# Mutating a minibinder against a VapC toxin

The target is a VapC toxin family PIN domain ribonuclease from Gammaproteobacteria.

Target sequence: MTKIKYMLDTSTVYAIIQGKSPAIRKRLLEVPMANICISAITEAELWRSALQHPQADKLSAIIREFLLHVEILPWDSKAAITHAELTTTFKKEGLSLSCMDLLIAAHSKSEATVLITTSNDFYKIKKHASFENWS

Starting binder sequence: NEEDEDERFIKQMLLVTAFFFLLRYIEKAKENGEDYSQAEELLKKLLRFMDKLEKEEDDDDDDDKITEEEVYDAIQEIFEALQ

Structure prediction before any mutation:
């Protein structure tokens, strides 16, 4: 049987980092790390945050170390086709997500993962994506 | 105050890094049939440390605040104990 793979979105990663979600931590203790991943888009958002921070050098070193311990999936041609399909569907249905959220949602769908997010905005697209909120 | 928030964010990020490291380490040890009892003890200690830091957000008593140095020391202990 295929094991479920979970993609943590940027909001979930920030909730973990900021120490504001013990519930997410409990779920991480219950799911094998092999079944946890993040998109390279989330990686990009983490690097941008670190580089814009007043203590950029220190945070960059910490982010680099953190990233060694989580699987990062490259955003590839499968994600690109899925993104185009979702963008087209969302336009027809009057739905919207932020640019980065849509890239991540498309990536999650293209990799057949369940997207883990703290955002209620994803409820708008429940017909088009598999997601859970662990917070 | 922004400086306190920045220091807290750095401490949290360090602890979360150690958390992911330990989870991955334990999982690999289980897969390889290796002893992971020490890593589990370290994880329990880390979780208590993380809970303490989270509770500081609501506590005005500065005498018991966890310093950045204490966080680095705890993390160094974990990495040295396991590799």
């Amino acid at each position: 049987m295929t094991k479920i793979k979970y993609m943590l979105d940027t909001s979930t990663v920030y909730a973990i980092i900021q120490g504001k979600s013990p519930a997410i931590r409990k779920r991480l203790l219950e799911v094998p790390m092999a079944n946890i991943c993040i998109s390279a888009i989330t990686e990009a958002e983490l690097w941008r945050s670190a580089l814009q921070h007043p203590q950029a050098d220190k945070l960059s070193a910490i982010i680099r170390e953190f990233l060694l311990h989580v699987e990062i999936l490259p955003w590839d041609s499968k994600a690109a086709i899925t993104h185009a399909e979702l963008t087209t569907t969302f336009k027809k249905e009057g739905l919207s997500l932020s640019c980065m959220d849509l890239l991540i949602a498309a990536h999650s769908k293209s990799e057949a993962t369940v997207l883990i997010t703290t955002s209620n905005d994803f409820y708008k697209i429940k017909k088009h994506a598999s997601f859970e909120n662990w917070s | 105050n922004e400086e306190d928030e920045d220091e807290r964010f750095i401490k949290q990020m360090l602890l979360v890094t150690a958390f992911f490291f330990l989870l991955r380490y334990i999982e690999k040890a289980k897969e390889n049939g290796e002893d992971y009892s020490q890593a589990e003890e370290l994880l329990k200690k880390l979780l208590r440390f993380m809970d303490k830091l989270e509770k500081e957000e609501d506590d005005d008593d500065d005498d018991d605040k966890i310093t950045e140095e204490e966080v680095y020391d705890a993390i160094q202990e974990i990495f040295e104990a396991l590799q």

Every structure and outcome here is a computed view of the interface, and none is a laboratory measurement.

## Variant 1: E54->D

E54, in the binder's second helix, rests against target G19 and forms a salt bridge with target R25. Shortening it to aspartate is predicted to be neutral, so the starting design remains the reference. D54 keeps both interactions, which suggests that the exact reach of the carboxylate matters little.

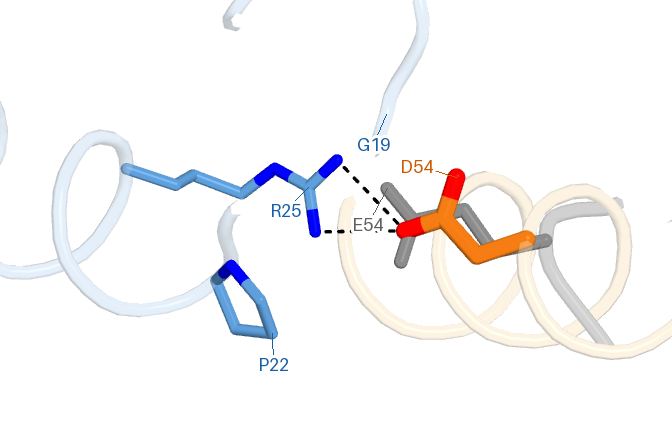
E54->D near target G19, P22 and R25, with the old side chain gray, the new one orange and target residues blue. Here and below, any dashes link polar atoms that lie close in one sampled model; only those that persist from model to model count as bonds in the text.

## Variant 2: D6->Y, F21->R, R24->K

These mutations lie along the binder's first helix. D6 hydrogen-bonds to target H53, F21 and R24 both lean on target H69, and R24 also hydrogen-bonds to the target's L68 backbone.

The variant outperforms the reference in silico and replaces it, carrying all three mutations forward. Y6 trades the hydrogen bond for broader packing over target H53, Q55 and L59. R21 and K24 preserve the old contacts, and K24 adds target M33. The extra buried surface may help, but no single mutation can be credited.

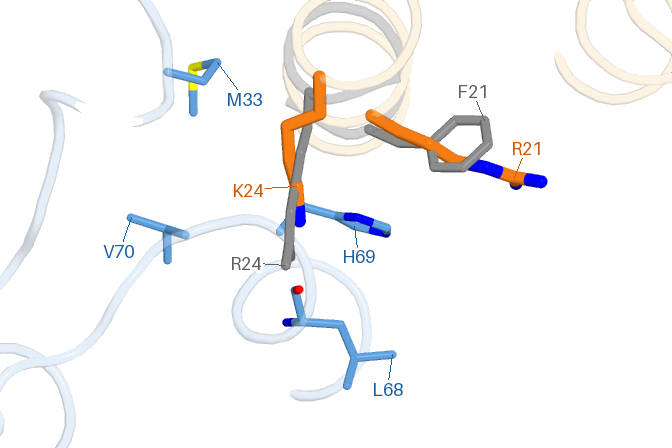
R24->K and F21->R beside target M33, L68, H69 and V70.

## Variant 3: E27->L, L47->K, D51->S

Binder E27 sits against the target's P32–A34 loop, hydrogen-bonding to the backbone of M33 and A34. On the second helix, L47 packs against target R25 and D51 pairs with its charge.

The result is a large predicted loss. L27 still touches the loop but cannot hydrogen-bond through its side chain, K47 only grazes target L29, and S51 makes no stable contact. Losing polar anchors at both sites while placing a positive charge near R25 could explain the drop.

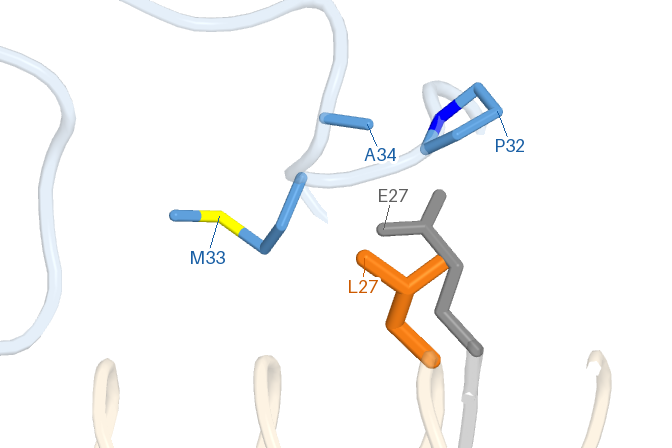
E27->L against target P32, M33 and A34.

## Variant 4: F9->E

F9, on the binder's first helix, packs against target I17, Q18 and L59. Glutamate here underperforms in silico. E9 gives up that packing for a hydrogen bond to target H53, while binder Y6 loses target L59 and binder I10 loses target I62. In this background, the new bond apparently does not repay the lost nonpolar contact.

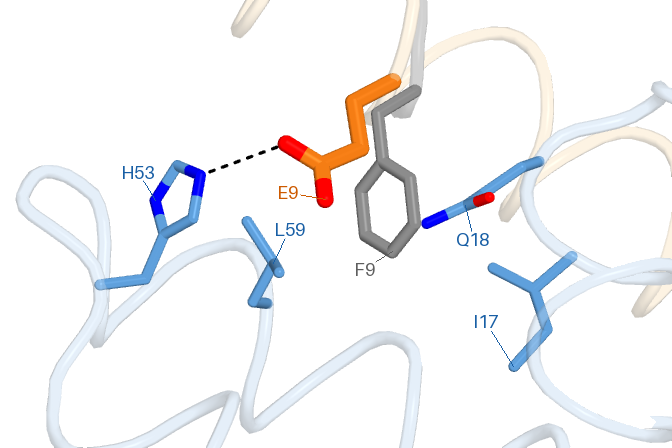
F9->E among target I17, Q18, H53 and L59.

## Variant 5: Q12->N, R21->L, D51->Y

Binder Q12 touches target Q18, R21 lies on target H69, and D51 forms its salt bridge with target R25. Together these mutations are predicted to be deleterious. N12 gains a hydrogen bond to the Q18 backbone and L21 still meets H69, but Y51 finds no lasting partner. The missing salt bridge is the likeliest cause, though it is not isolated.

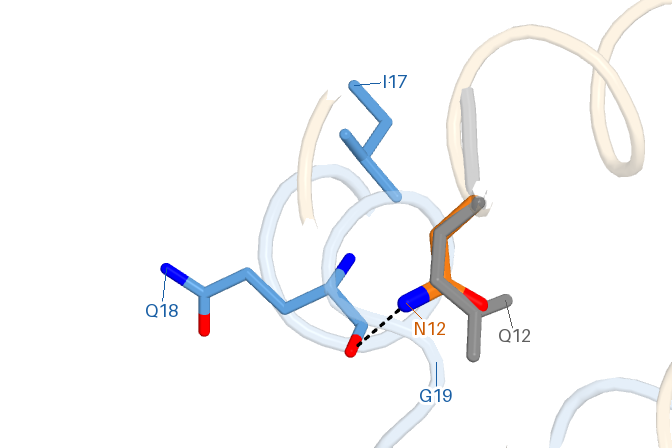
Q12->N next to target I17, Q18 and G19.

## Variant 6: L14->K, F20->Y, L43->F

Binder L14 and L43 only brush target I62 and L29, respectively. F20 is much more engaged, nestling among target I16, L28, M33, F66, H69 and V70.

This combination is predicted to be severely damaging. F43 reaches L29, but K14 has no stable contact and Y20 loses I16, L28 and V70. Binder K24 and E27 also lose hydrogen bonds to the target's L68 and A34 backbones. I suspect the largely hydrophobic pocket accommodates a hydroxyl poorly, although the other mutations may contribute.

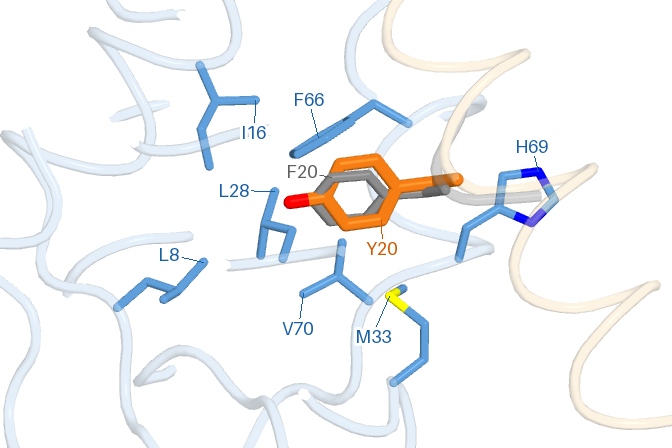
F20->Y among target I16, L28, M33, F66, H69 and V70.

## Variant 7: F19->N, F20->L, E68->Q

Binder F19 covers target R25, L28 and L29, next to F20 in its pocket. E68, on the third helix, pairs with target K58.

The variant falls far below the reference in silico. The prediction cannot place the binder reliably, so there are no new contacts to read. Removing adjacent aromatic rings probably strips much of the interface's hydrophobic center, with the neutralized E68 a possible further cost.

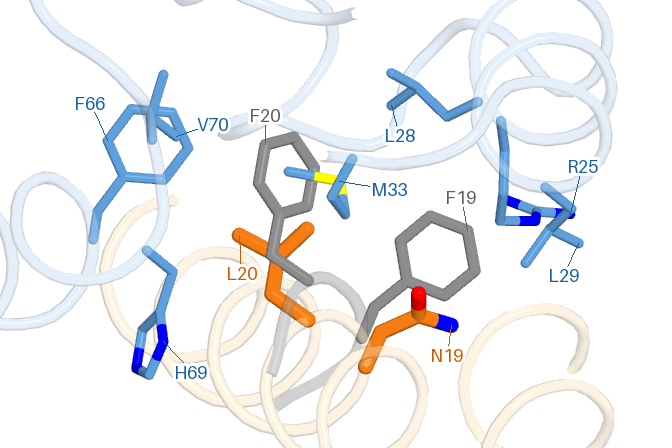
F20->L and F19->N near target R25, L28, L29, M33 and F66.

## Variant 8: F20->W, K24->S, E27->I

These positions run along one face of the binder's first helix. F20 fills the pocket by target F66, K24 touches target M33 and H69 and bonds to the L68 backbone, and E27 holds the target's P32–A34 loop.

A large predicted loss follows, with no trustworthy binding arrangement. Tryptophan may be too bulky for the pocket, serine is probably too short to replace lysine, and isoleucine lacks glutamate's hydrogen-bond acceptors.

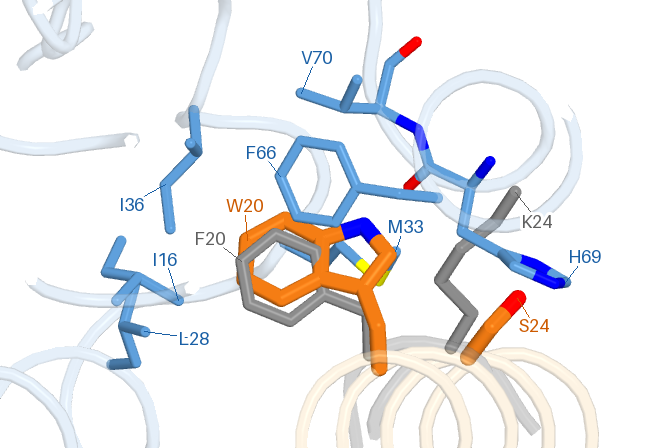
F20->W and K24->S near target I16, L28, M33, F66 and H69.

## Variant 9: E68->Y

Binder E68 supplies the third helix's salt bridge to target K58. Replacing it with tyrosine is predicted to be damaging. Y68 makes no persistent contact and the rest of the interface is unchanged, so the charge pair appears to be worth keeping.

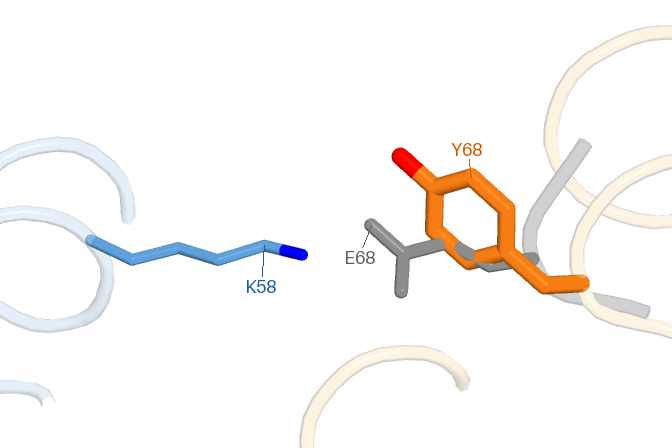
E68->Y near target K58.

## Variant 10: E57->A

E57, on the binder's second helix, has no stable contact with the target in this reference. Alanine is predicted to be tolerated, without displacing the reference. A57 also stays clear of the target, so little seems to be at stake.

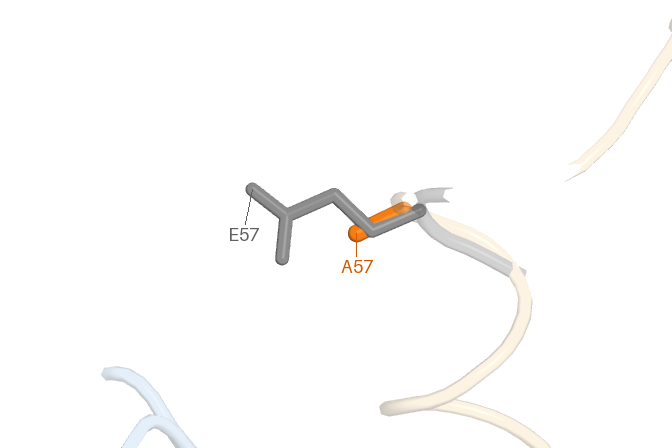
E57->A, with no target residue close enough to draw.

## Variant 11: K44->E

Binder K44 is another second-helix residue with no regular partner on the target. Reversing its charge brings neither a predicted gain nor a loss, and the reference stands. E44 is equally unengaged, which probably explains the indifference.

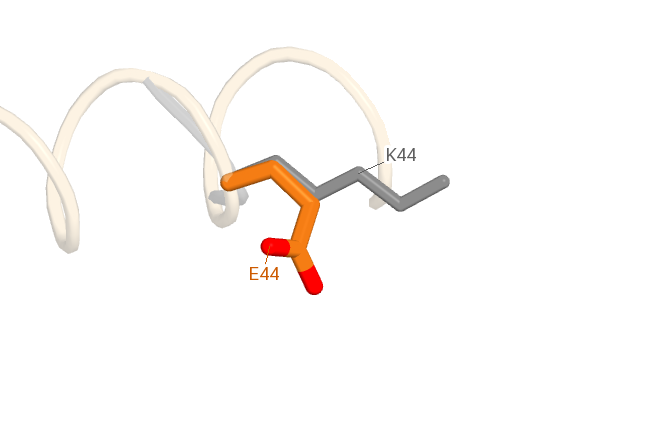
K44->E, with no target residue near enough to show.

## Variant 12: L43->Y

Binder L43 lies just within reach of target L29. Tyrosine is predicted to be neutral and is not kept. Y43 packs against L29, while binder Y6 shifts toward target P54 and binder M13 loses target I62. Extra contact at this edge seems to bring no net benefit.

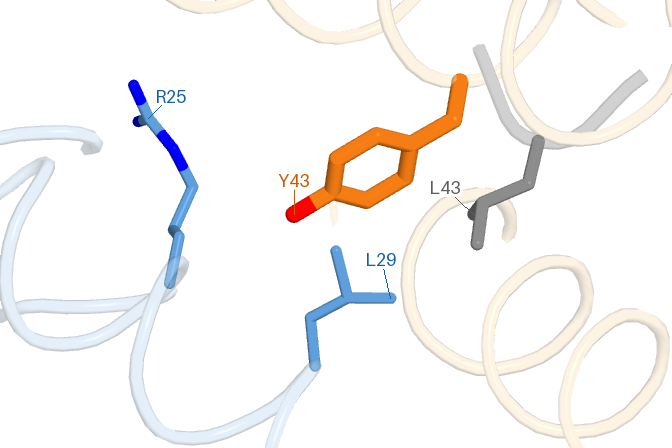
L43->Y beside target R25 and L29.

## Variant 13: L47->H

Binder L47 lies against target R25. With histidine, the variant performs about as well in silico as the reference, which is retained. H47 also packs on R25, suggesting that this spot can accept a more polar side chain that preserves the contact.

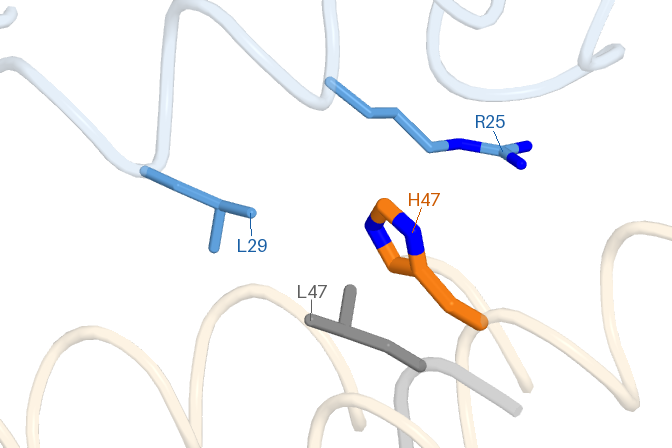
L47->H beside target R25 and L29.

## Variant 14: E54->V

Binder E54 still touches target G19 and pairs with target R25. Valine is predicted to be advantageous, and this variant becomes the reference.

V54 keeps the G19 contact and gives up the salt bridge. Elsewhere, binder F9 gains target Y14 and Q12 moves from target Q18 to I17, while F19 and F20 lose target R25 and L28, respectively. A compact nonpolar group may suit the glycine's exposed backbone, and binder D51 remains to pair with R25, but the contacts do not fully explain the gain.

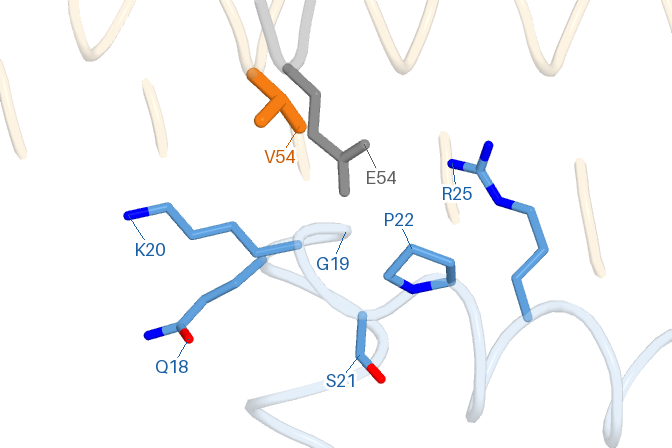
E54->V near target Q18, G19, K20 and R25.

## Variant 15: R21->K, L23->F, E27->K

Binder R21 touches target H69, L23 touches target M33, and E27 hydrogen-bonds to the target's M33 and A34 backbone.

The mutations are predicted to be strongly deleterious. K21 keeps H69, although binder K24 loses it, and F23 adds target L29. K27 remains against the loop without the hydrogen bonds. Lysine cannot accept bonds from backbone amides as glutamate can, making it the main suspect, though crowding by F23 is also possible.

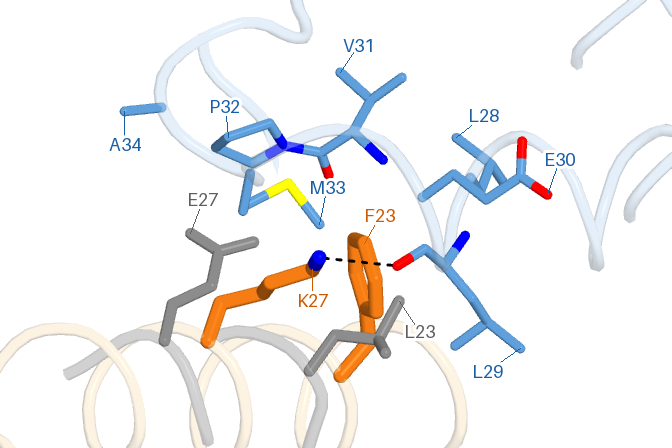
E27->K and L23->F near target L29, P32, M33 and A34.

## Variant 16: E2->L, V16->A, D58->E

Binder E2 and D58 make no steady target contacts, whereas V16 packs against target I16, I17 and F66. The set is predicted to be tolerated, and the reference is unchanged. L2 and E58 stay off the interface, and A16 loses I16 but keeps I17 and F66. A small nonpolar side chain appears sufficient here.

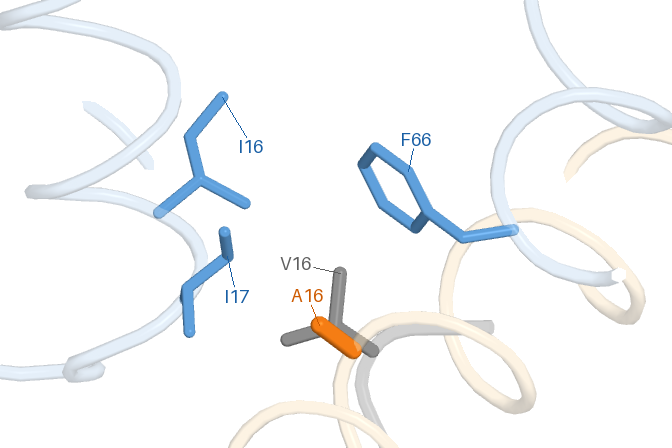
V16->A against target I16, I17 and F66.

## Variant 17: F9->E

In the reference carrying V54, binder F9 packs against target Y14, I17 and L59. This time glutamate is predicted to be neutral, though it is not adopted. As in variant 4, E9 hydrogen-bonds to target H53 and binder I10 gains target Q55, but now the neighbors lose no contacts. The cost of removing this ring seems to depend on the background.

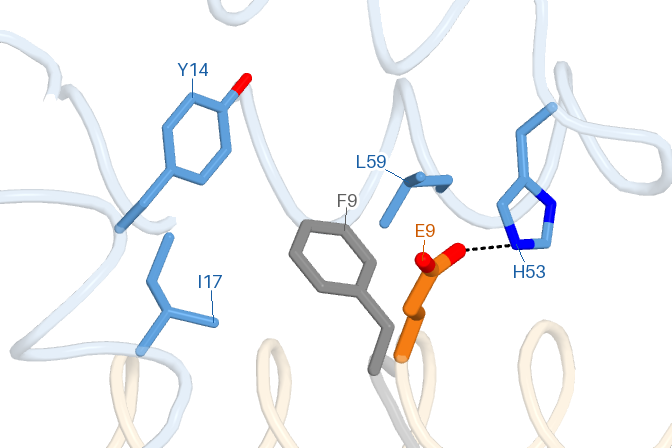
F9->E among target Y14, I17, H53 and L59.

## Variant 18: A74->L

A74, in the binder's third helix, has no stable target contact. The leucine variant underperforms by a wide margin in silico. L74 does not engage the target either, and binder Q12 actually gains a hydrogen bond to the target's Q18 backbone. The contacts do not explain the loss; the larger side chain may disturb packing between the binder's own helices.

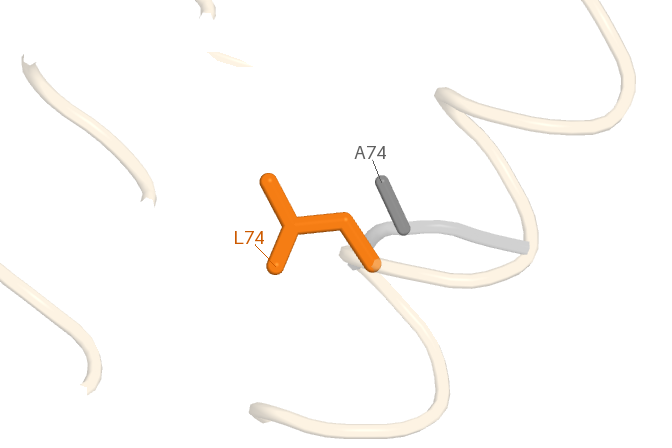
A74->L, with no target residue within drawing range.

## What this target wants from a binder

The best design is variant 14, which carries D6->Y, F21->R, R24->K and E54->V. It far outperforms the start in silico, with a confidently predicted interface.

Final binder sequence: NEEDEYERFIKQMLLVTAFFRLLKYIEKAKENGEDYSQAEELLKKLLRFMDKLVKEEDDDDDDDKITEEEVYDAIQEIFEALQ

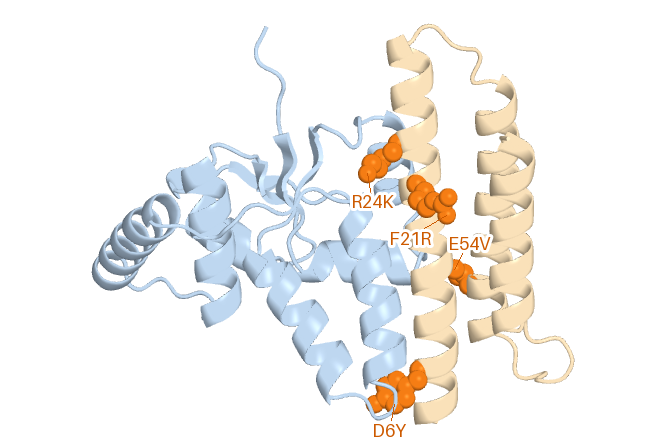
The final complex, with the target pale blue, the binder pale orange and side chains that differ from the start as orange spheres.

The predictions favor a first helix that lays nonpolar side chains, notably I10, M13, F19 and F20, over the target's I16, I17, L28, L29, M33, L59, I62 and F66. Phenylalanine is the safest choice at binder position 20, although its replacements were all tested alongside other mutations. Position 16 can be small, and the need for F9 depends on context. Y6 by target H53, and R21 and K24 by target H69, are favored as a group.

Around this core, the predictions favor acidic binder residues at particular sites: E27 for the target's M33–A34 backbone, D51 for target R25 and E68 for target K58. Only E68 was tested alone. At position 54, valine against target G19 is preferred to a further charge pair with R25.

Binder positions 43, 44, 47 and 57 tolerate the single substitutions tried, though E57 does pair with target K20 in the final model. The changes to avoid are those that remove the acidic anchors, reshape the central aromatic pair or add bulk at A74.